Interviewer: What surface does the binder cover?

Designer: A stretch of strands and loops, with a helix alongside, on the IrrE N-terminal-like domain-containing protein from Fusobacterium. All structures and binding outcomes here are computed estimates, and none has been measured.

Interviewer: The target sequence is: MKKMTNKRKKEILKLINDLHFEFGTKNPLRLCNGLGIDVVSANIEMKGLYTEVFSSKLIIIQNLLDDFAKLFVVGHELFHALEHDCEQVRFFRECTGFKTNIYEEEANFFATHLLEDCISFHQDEIADLEIAEELGKYLDI

The starting 72-residue minibinder, our first running best, is: MKKFPIKLPFGEPSESTLFSLFEVGSEEIKERNSGPKNKKLAIKNIVKLAEELEKALKNGKTYLEIEFEKDD

This is the structural model for those sequences.
Amino acid sequence: MKKMTNKRKKEILKLINDLHFEFGTKNPLRLCNGLGIDVVSANIEMKGLYTEVFSSKLIIIQNLLDDFAKLFVVGHELFHALEHDCEQVRFFRECTGFKTNIYEEEANFFATHLLEDCISFHQDEIADLEIAEELGKYLDI
Amino acid sequence: MKKFPIKLPFGEPSESTLFSLFEVGSEEIKERNSGPKNKKLAIKNIVKLAEELEKALKNGKTYLEIEFEKDD
């Protein structure tokens, strides 16, 4: 099983700190607003999707997510928006069968640590079992 | 209200197929709803694409054929 390197973890943590410094928040919805990224809800079973519309970034999230799950999914998709800014890079990954698990692990690491300050307030209220399981991987419990 | 069709034949149904078809369909929507004045319409159509594409794959269909709103 392939794991993130310590170098990569430090790069993602630096990205979080840079975003916090620039925008004054770690709230992924407020970060999206500051970055000009649109977030909309849809009646889908997937938790979220990312795409681009006329040089604007669009995150689509499932409309049945609980409040914390919304923040986590937006954070996850925000990472893809920031790290996969190039259309060719995203297209090549889909066409080449590149391992999506490592990039999904990076996005989950990002979302977990972006929200680390509010996880302790909401841990009892996390209704989505898949998201709760992902948080357990990175909280060093 | 003017409309345009999109036809997306599926290969084997999967989540990987969903992402690939979503990207293809989104690009066609962006071409048909071109220009910054149509951004809200394009987003509306892209949301509809995501909903209908997922539903078609879930129901075992081998294609998606739907109509979207066209700019004025």
């Amino acid at each position: 099983m392939k794991k993130m390197t310590n170098k990569r973890k430090k790069e993602i943590l630096k990205l979080i700190n840079d975003l916090h410094f620039e925008f004054g928040t770690k709230n992924p919805l407020r970060l999206c607003n500051g970055l000009g990224i649109d977030v909309v809800s849809a009646n889908i079973e997937m938790k979220g999707l990312y795409t681009e519309v006329f040089s604007s970034k669009l995150i689509i999230i499932q409309n049945l997510l609980d409040d914390f799950a919304k923040l986590f999914v937006v954070g996850h998709e925000l990472f893809h928006a920031l790290e996969h800014d190039c259309e060719q890079v995203r297209f090549f990954r889909e066409c080449t069968g590149f391992k999506t698990n490592i990039y999904e692990e990076e996005a989950n690491f990002f979302a977990t640590h972006l929200l680390e300050d509010c996880i302790s307030f909401h841990q009892d209220e996390i209704a989505d079992l898949e998201i709760a399981e992902e948080l357990g991987k990175y909280l060093d419990i | 209200m003017k409309k345009f069709p999109i036809k997306l034949p599926f290969g084997e149904p999967s989540e990987s197929t969903l992402f690939s078809l979503f990207e293809v369909g989104s690009e066609e929507i962006k071409e048909r709803n071109s220009g910054p004045k149509n951004k809200k319409l394009a987003i509306k159509n892209i949301v509809k694409l995501a909903e209908e594409l997922e539903k078609a794959l879930k129901n075992g269909k081998t294609y998606l054929e739907i109509e979207f709103e066209k700019d004025d």

The first candidate has L to P at position 18 and N to D at position 38. True or false: it is predicted to bind about as well as the start?

Designer: False, it does worse, with no reliable pose. Binder L18 rests on target M46, while binder N38 only grazes target F54. Proline may both sacrifice that hydrophobic contact and distort the first helix.

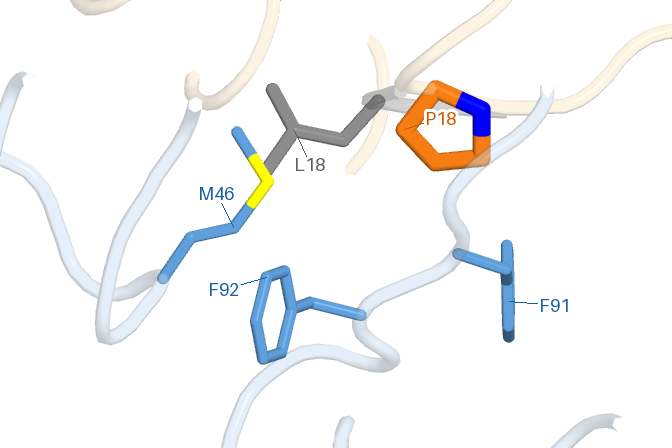
L to P at position 18 near target M46, with old side chains gray, new ones orange and target residues blue. The close-ups each come from a single predicted structure, whose polar contacts are dashed; the text follows the consensus of the predictions, so the two can differ.

Interviewer: Do F to Y at position 22, K to A at position 39 and E to F at position 54 weaken or strengthen predicted binding?

Designer: They weaken it greatly, leaving the placement uncertain. Binder F22 lies against target L49 and T51. Binder K39 forms a salt bridge with target D38, and binder E54 hydrogen-bonds to the target backbone at E45 and M46. Alanine and phenylalanine side chains can make neither polar interaction.

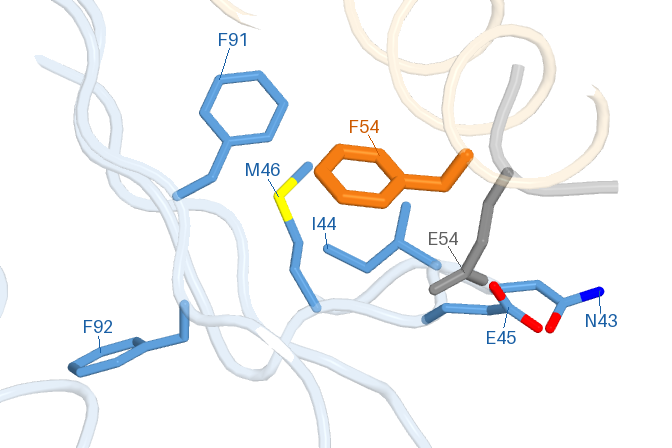
E to F at position 54 near target I44, E45 and M46.

Interviewer: Would one anticipate a drop in predicted binding from F to Y at position 19 with K to S at position 58?

Designer: Yes, it is predicted to bind less well, without a dependable pose. Binder F19 touches target M46 and L49, greasy neighbours that may not suit a hydroxyl. Serine also cannot replace the salt bridge from binder K58 to target E45.

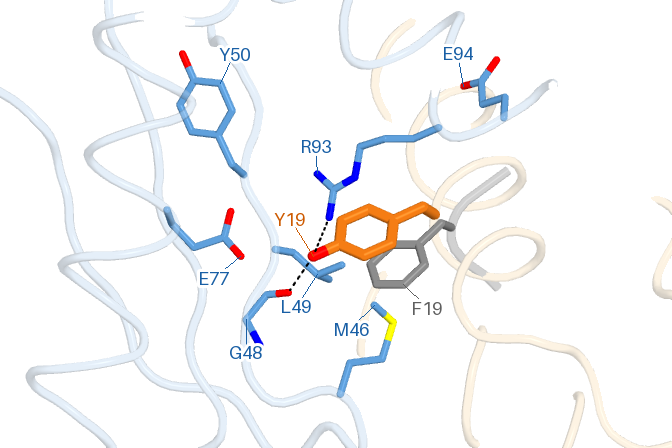
F to Y at position 19 near target M46 and L49.

Interviewer: Say whether F to H at position 22, I to P at position 43 and A to F at position 50 hurt or help.

Designer: They hurt predicted binding badly, and no convincing complex emerges. Histidine makes binder position 22 more polar, and proline probably disrupts the second helix where binder I43 meets target V53 and L58. Binder A50 only skims target I44 and L49, but phenylalanine may overfill the gap.

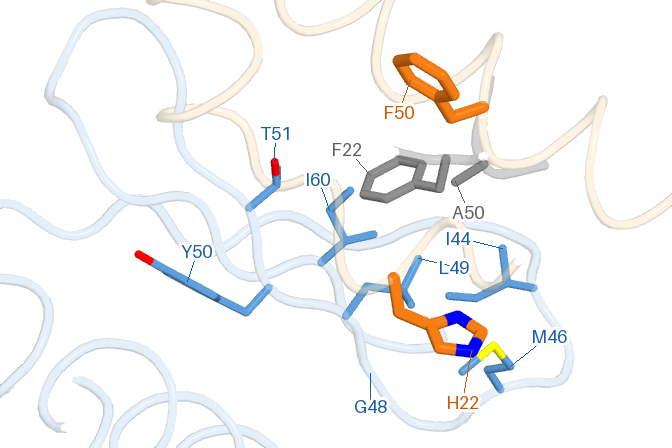
F to H at position 22 and A to F at position 50, overlaid on the earlier pose near target I44, L49 and T51.

Interviewer: Do K to Q at position 30 and S to G at position 34 help or hurt?

Designer: They help predicted binding, so this becomes the running best. Binder K30 hydrogen-bonds to the backbone of target E52, whereas Q30 bonds to the backbone of both E52 and F54, plausibly because its amide can donate and accept. Binder G34 makes no steady contact, but nearby P36 now settles against target F54.

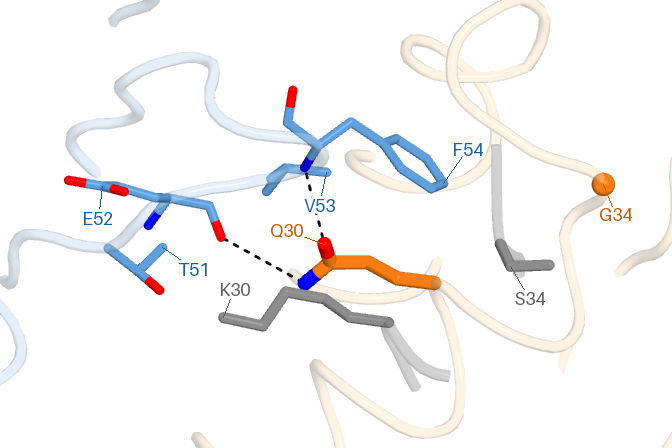
K to Q at position 30 and S to G at position 34 near target E52, V53 and F54.

Interviewer: Take E to D at position 23 with E to K at position 51. Is it true that predicted binding stays about equal?

Designer: False, it drops. The shorter binder D23 loses contact with target R90. Binder E51 lies on target A42 and N43 and hydrogen-bonds to the N43 backbone, while lysine only brushes that loop.

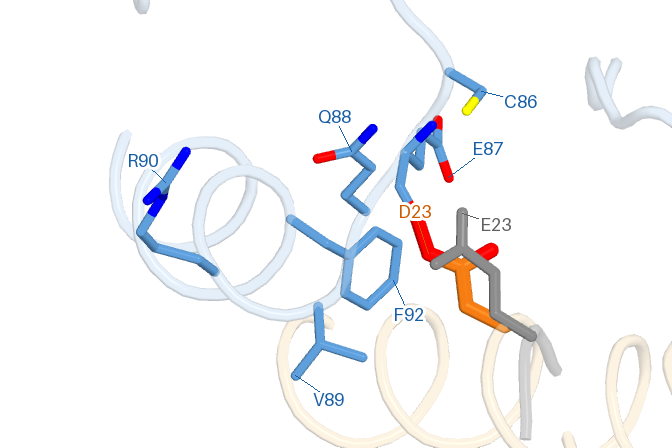
E to D at position 23 near target E87 and R90.

Interviewer: Do L to Y at position 18, K to F at position 39 and E to Q at position 54 weaken or strengthen predicted binding?

Designer: They weaken it sharply in the prediction, and the pose is unresolved. Phenylalanine cannot reproduce binder K39's bonds to target D38 and S56. The other substitutions both replace residues that touch target M46, so the blame cannot be apportioned.

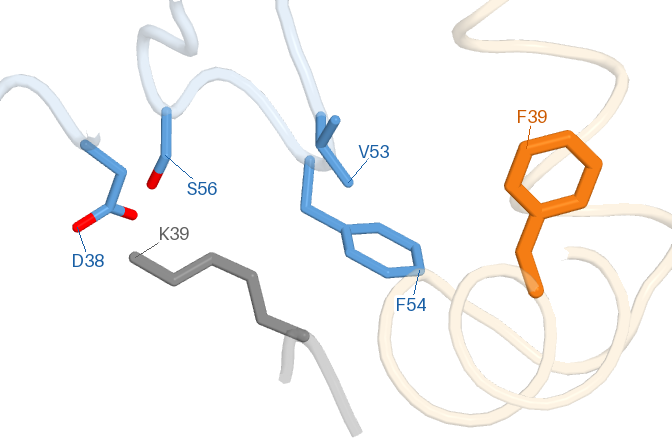
K to F at position 39, overlaid on the earlier pose near target D38, F54 and S56.

Interviewer: Would one expect predicted binding to fall with S to E at position 16, Q to K at position 30 and N to E at position 59?

Designer: Yes, it is predicted to fall. Restoring binder K30 removes the hydrogen bond to the backbone of target F54, which supports the case for glutamine without isolating it. Binder position 16 also loses a bond to the backbone of target R93, while position 59 has no steady contact either way.

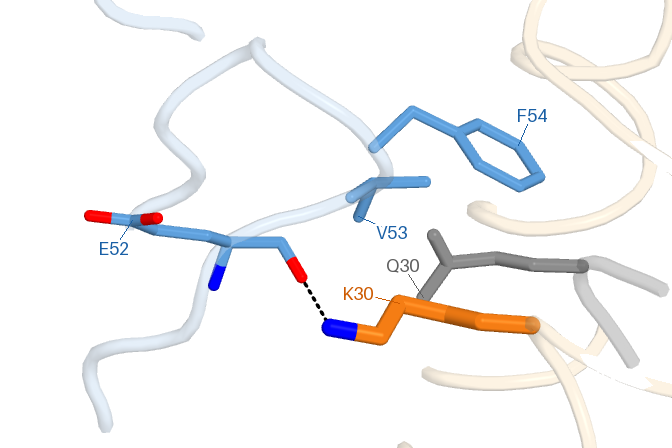
Q to K at position 30 near target E52, V53 and F54.

Interviewer: Say whether E to R at position 23 and A to P at position 42 hurt or help.

Designer: They hurt modelled binding. Binder R23 puts a positive charge beside target R90, and binder P42 loses alanine's contact with target F54. Some new packing appears, but binder K39 loses its bonds to target D38 and S56, and binder Q30 its bond to target F54. Proline may be shifting the helix.

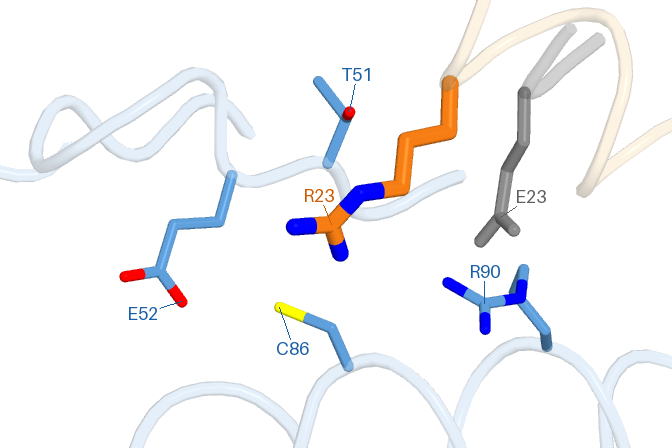
E to R at position 23 near target R90.

Interviewer: Do S to K at position 16, A to L at position 50 and D to E at position 71 help or hurt?

Designer: They help in the prediction, and all three carry forward. Where binder A50 scarcely reaches target I44, L50 nestles against target I44, L49 and I60, and binder I43 gains target V40. Filling that hydrophobic gap is the likeliest explanation, since binder K16 gives up the bond to target R93 and binder E71 has no steady contact.

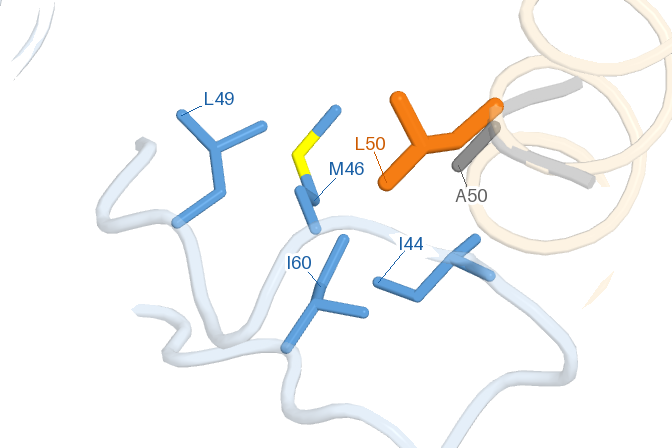
A to L at position 50 near target I44, L49 and I60.

Interviewer: True or false: with S to T at position 14 and E to I at position 23, predicted binding roughly matches the running best?

Designer: True, so the running best stays. Binder position 14 remains off the interface. Binder I23 gives up a salt bridge with target R90, and binder F19 loses target M46, which suggests neither contact is essential.

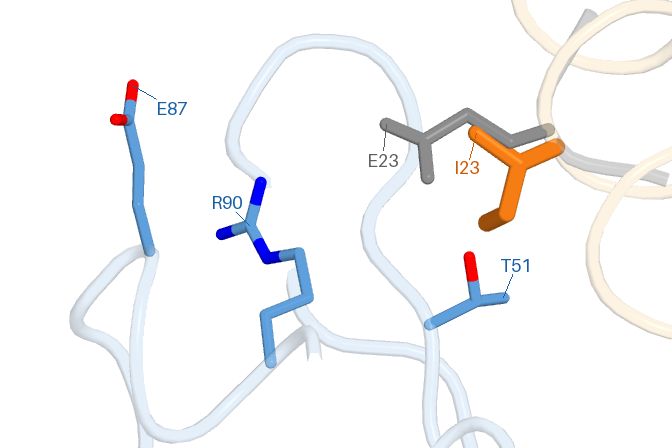
E to I at position 23 near target T51 and R90.

Interviewer: Do E to G at position 51 and E to L at position 54 weaken or strengthen predicted binding?

Designer: They weaken it. Binder G51 barely reaches the target, and binder L54 lies along target I44, E45 and M46. The hydrogen bonds both glutamates make to that loop's backbone disappear, and greasy contact apparently does not compensate.

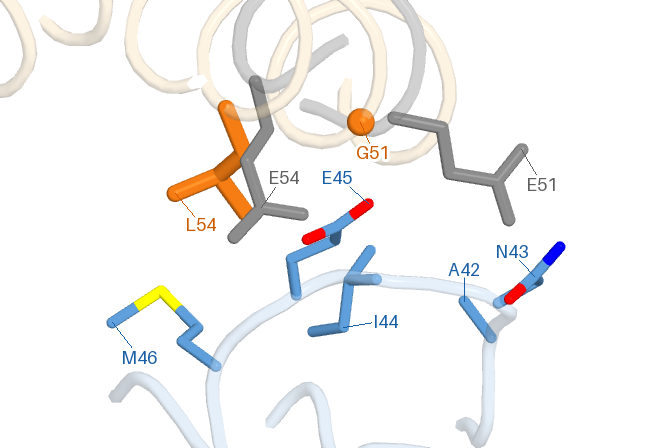
E to L at position 54 and E to G at position 51 near target N43, I44, E45 and M46.

Interviewer: Would one anticipate a loss of predicted binding from L to Q at position 18 with K to F at position 39?

Designer: Yes, a large loss is predicted, with no trustworthy pose. Glutamine is a polar replacement for binder L18 against target M46, and binder F39 again cannot pair with target D38. Either could be responsible.

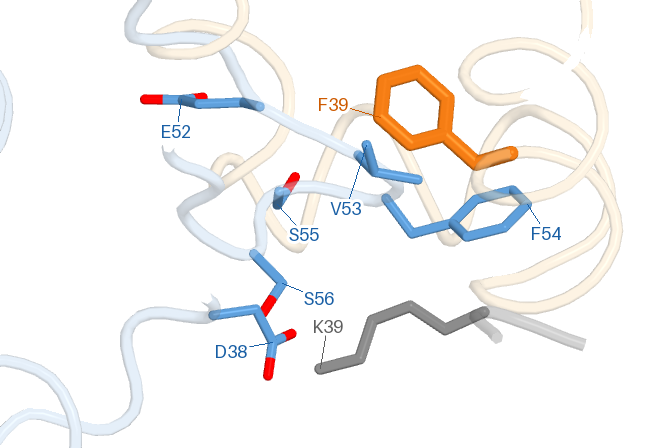
K to F at position 39, overlaid on the earlier pose near target D38, F54 and S56.

Interviewer: Say whether I to L at position 46, E to R at position 54 and K to R at position 58 hurt or help.

Designer: They hurt predicted binding. Binder R58 keeps the salt bridge to target E45, but binder R54 loses the backbone hydrogen bonds, and binder L46 only grazes target V53. Binder K39 also loses its hydrogen bond to target S56 and its packing against target F54.

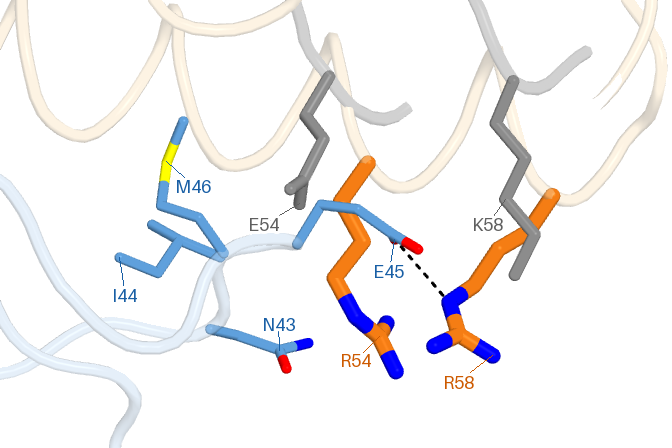
E to R at position 54 and K to R at position 58 near target N43, I44 and E45.

Interviewer: Do I to M at position 46, V to M at position 47 and K to A at position 58 help or hurt?

Designer: They hurt, by the prediction. The binder's methionines preserve packing on target V53 and A42, and M47 adds target V40. Binder A58 abandons the salt bridge with target E45, the most visible loss, though methionine's flexibility may also carry a cost.

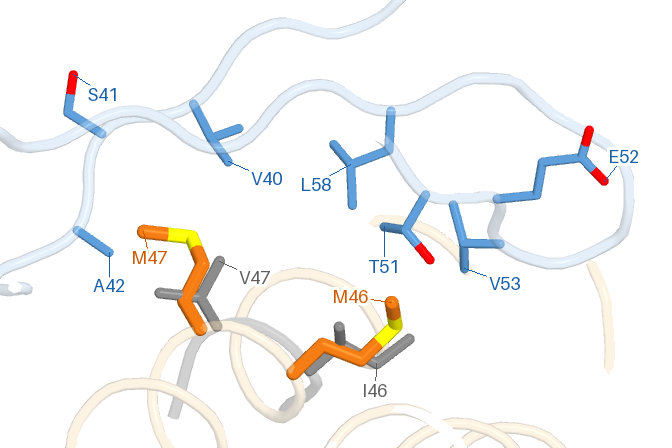
V to M at position 47 and I to M at position 46 near target V40, A42 and V53.

Interviewer: True or false: P to T at position 5 with L to Y at position 21 leaves predicted binding about equal?

Designer: False, it improves, giving a new running best. Neither position steadily touches the target, before or after. The only new interaction is a like-charge approach between binder E23 and target E94, so the contacts do not explain the gain.

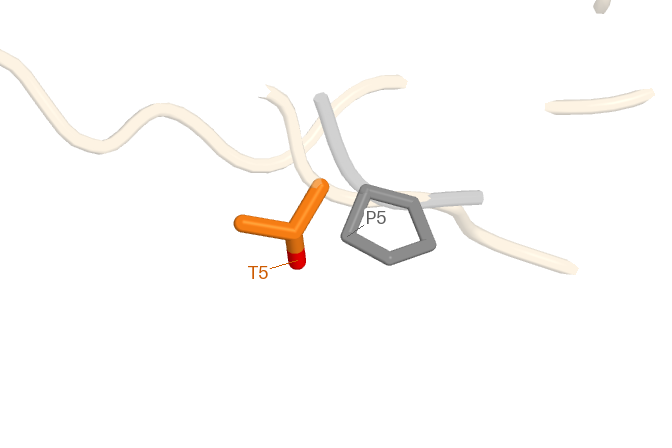
P to T at position 5, with no target residue close enough to draw.

Interviewer: Do E to K at position 12 and I to L at position 66 weaken or strengthen predicted binding?

Designer: Neither, it holds steady, and they are not kept. These binder loop and strand positions lack lasting target contacts with either side chain.

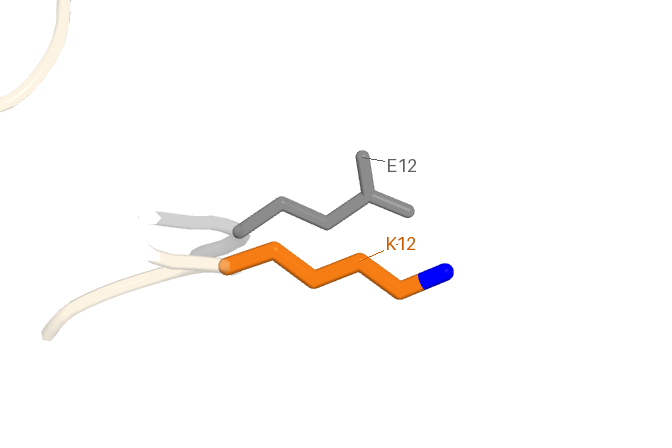
E to K at position 12, with no target residue close enough to draw.

Interviewer: Would one expect predicted binding to decline with K to M at position 39 and L to Y at position 50?

Designer: Yes, it is predicted to bind far less well, and the pose becomes doubtful. Binder M39 has much of lysine's reach but no charge for target D38. Binder Y50 may be too bulky or polar for the space leucine fills among target I44, L49 and I60.

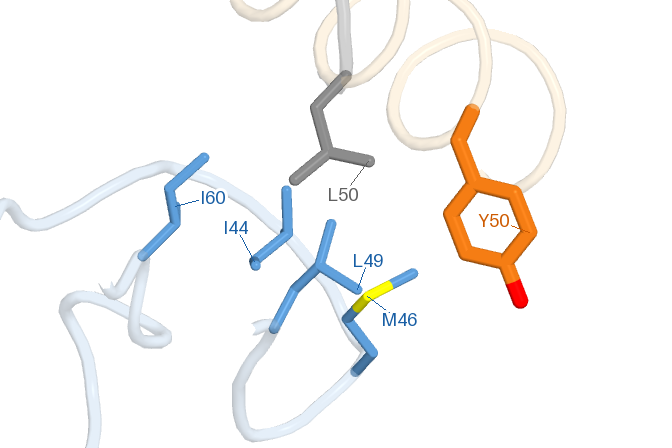
L to Y at position 50, overlaid on the earlier pose near target I44, L49 and I60.

Interviewer: Which design comes out best overall?

Designer: The one carrying T5, K16, Y21, Q30, G34, L50 and E71. It is predicted to bind far better than the start, with a confidently modelled interface.

Its sequence is: MKKFTIKLPFGEPSEKTLFSYFEVGSEEIQERNGGPKNKKLAIKNIVKLLEELEKALKNGKTYLEIEFEKED

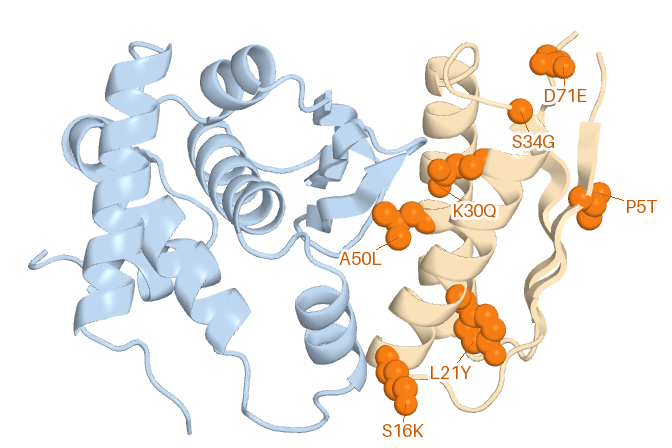
The final complex, with the target pale blue, the binder pale orange and side chains that differ from the start as orange spheres.

Interviewer: What does this target want from a binder?

Designer: The predictions favor a hydrophobic centre with polar anchors, although combined substitutions leave individual credit uncertain. Binder L18, F19 and F22 cover target M46, L49 and T51, while binder I43, I46 and V47 cover target V40, A42, V53 and L58. At binder position 50, leucine appears to suit target I44, L49 and I60 better than alanine or an aromatic ring.

Around that centre, they favor side chains that hydrogen-bond to exposed target backbone: binder Q30 at target F54, and binder E51 and E54 along the loop from target N43 to M46. They also favor positive charges at binder positions 39 and 58, facing target D38 and E45. Binder position 23 seems more forgiving, since isoleucine is tolerated there.

They argue against proline in the contacting helices, polar replacements in the hydrophobic patch, and above all removing binder K39, since every candidate lacking it is predicted to bind far worse.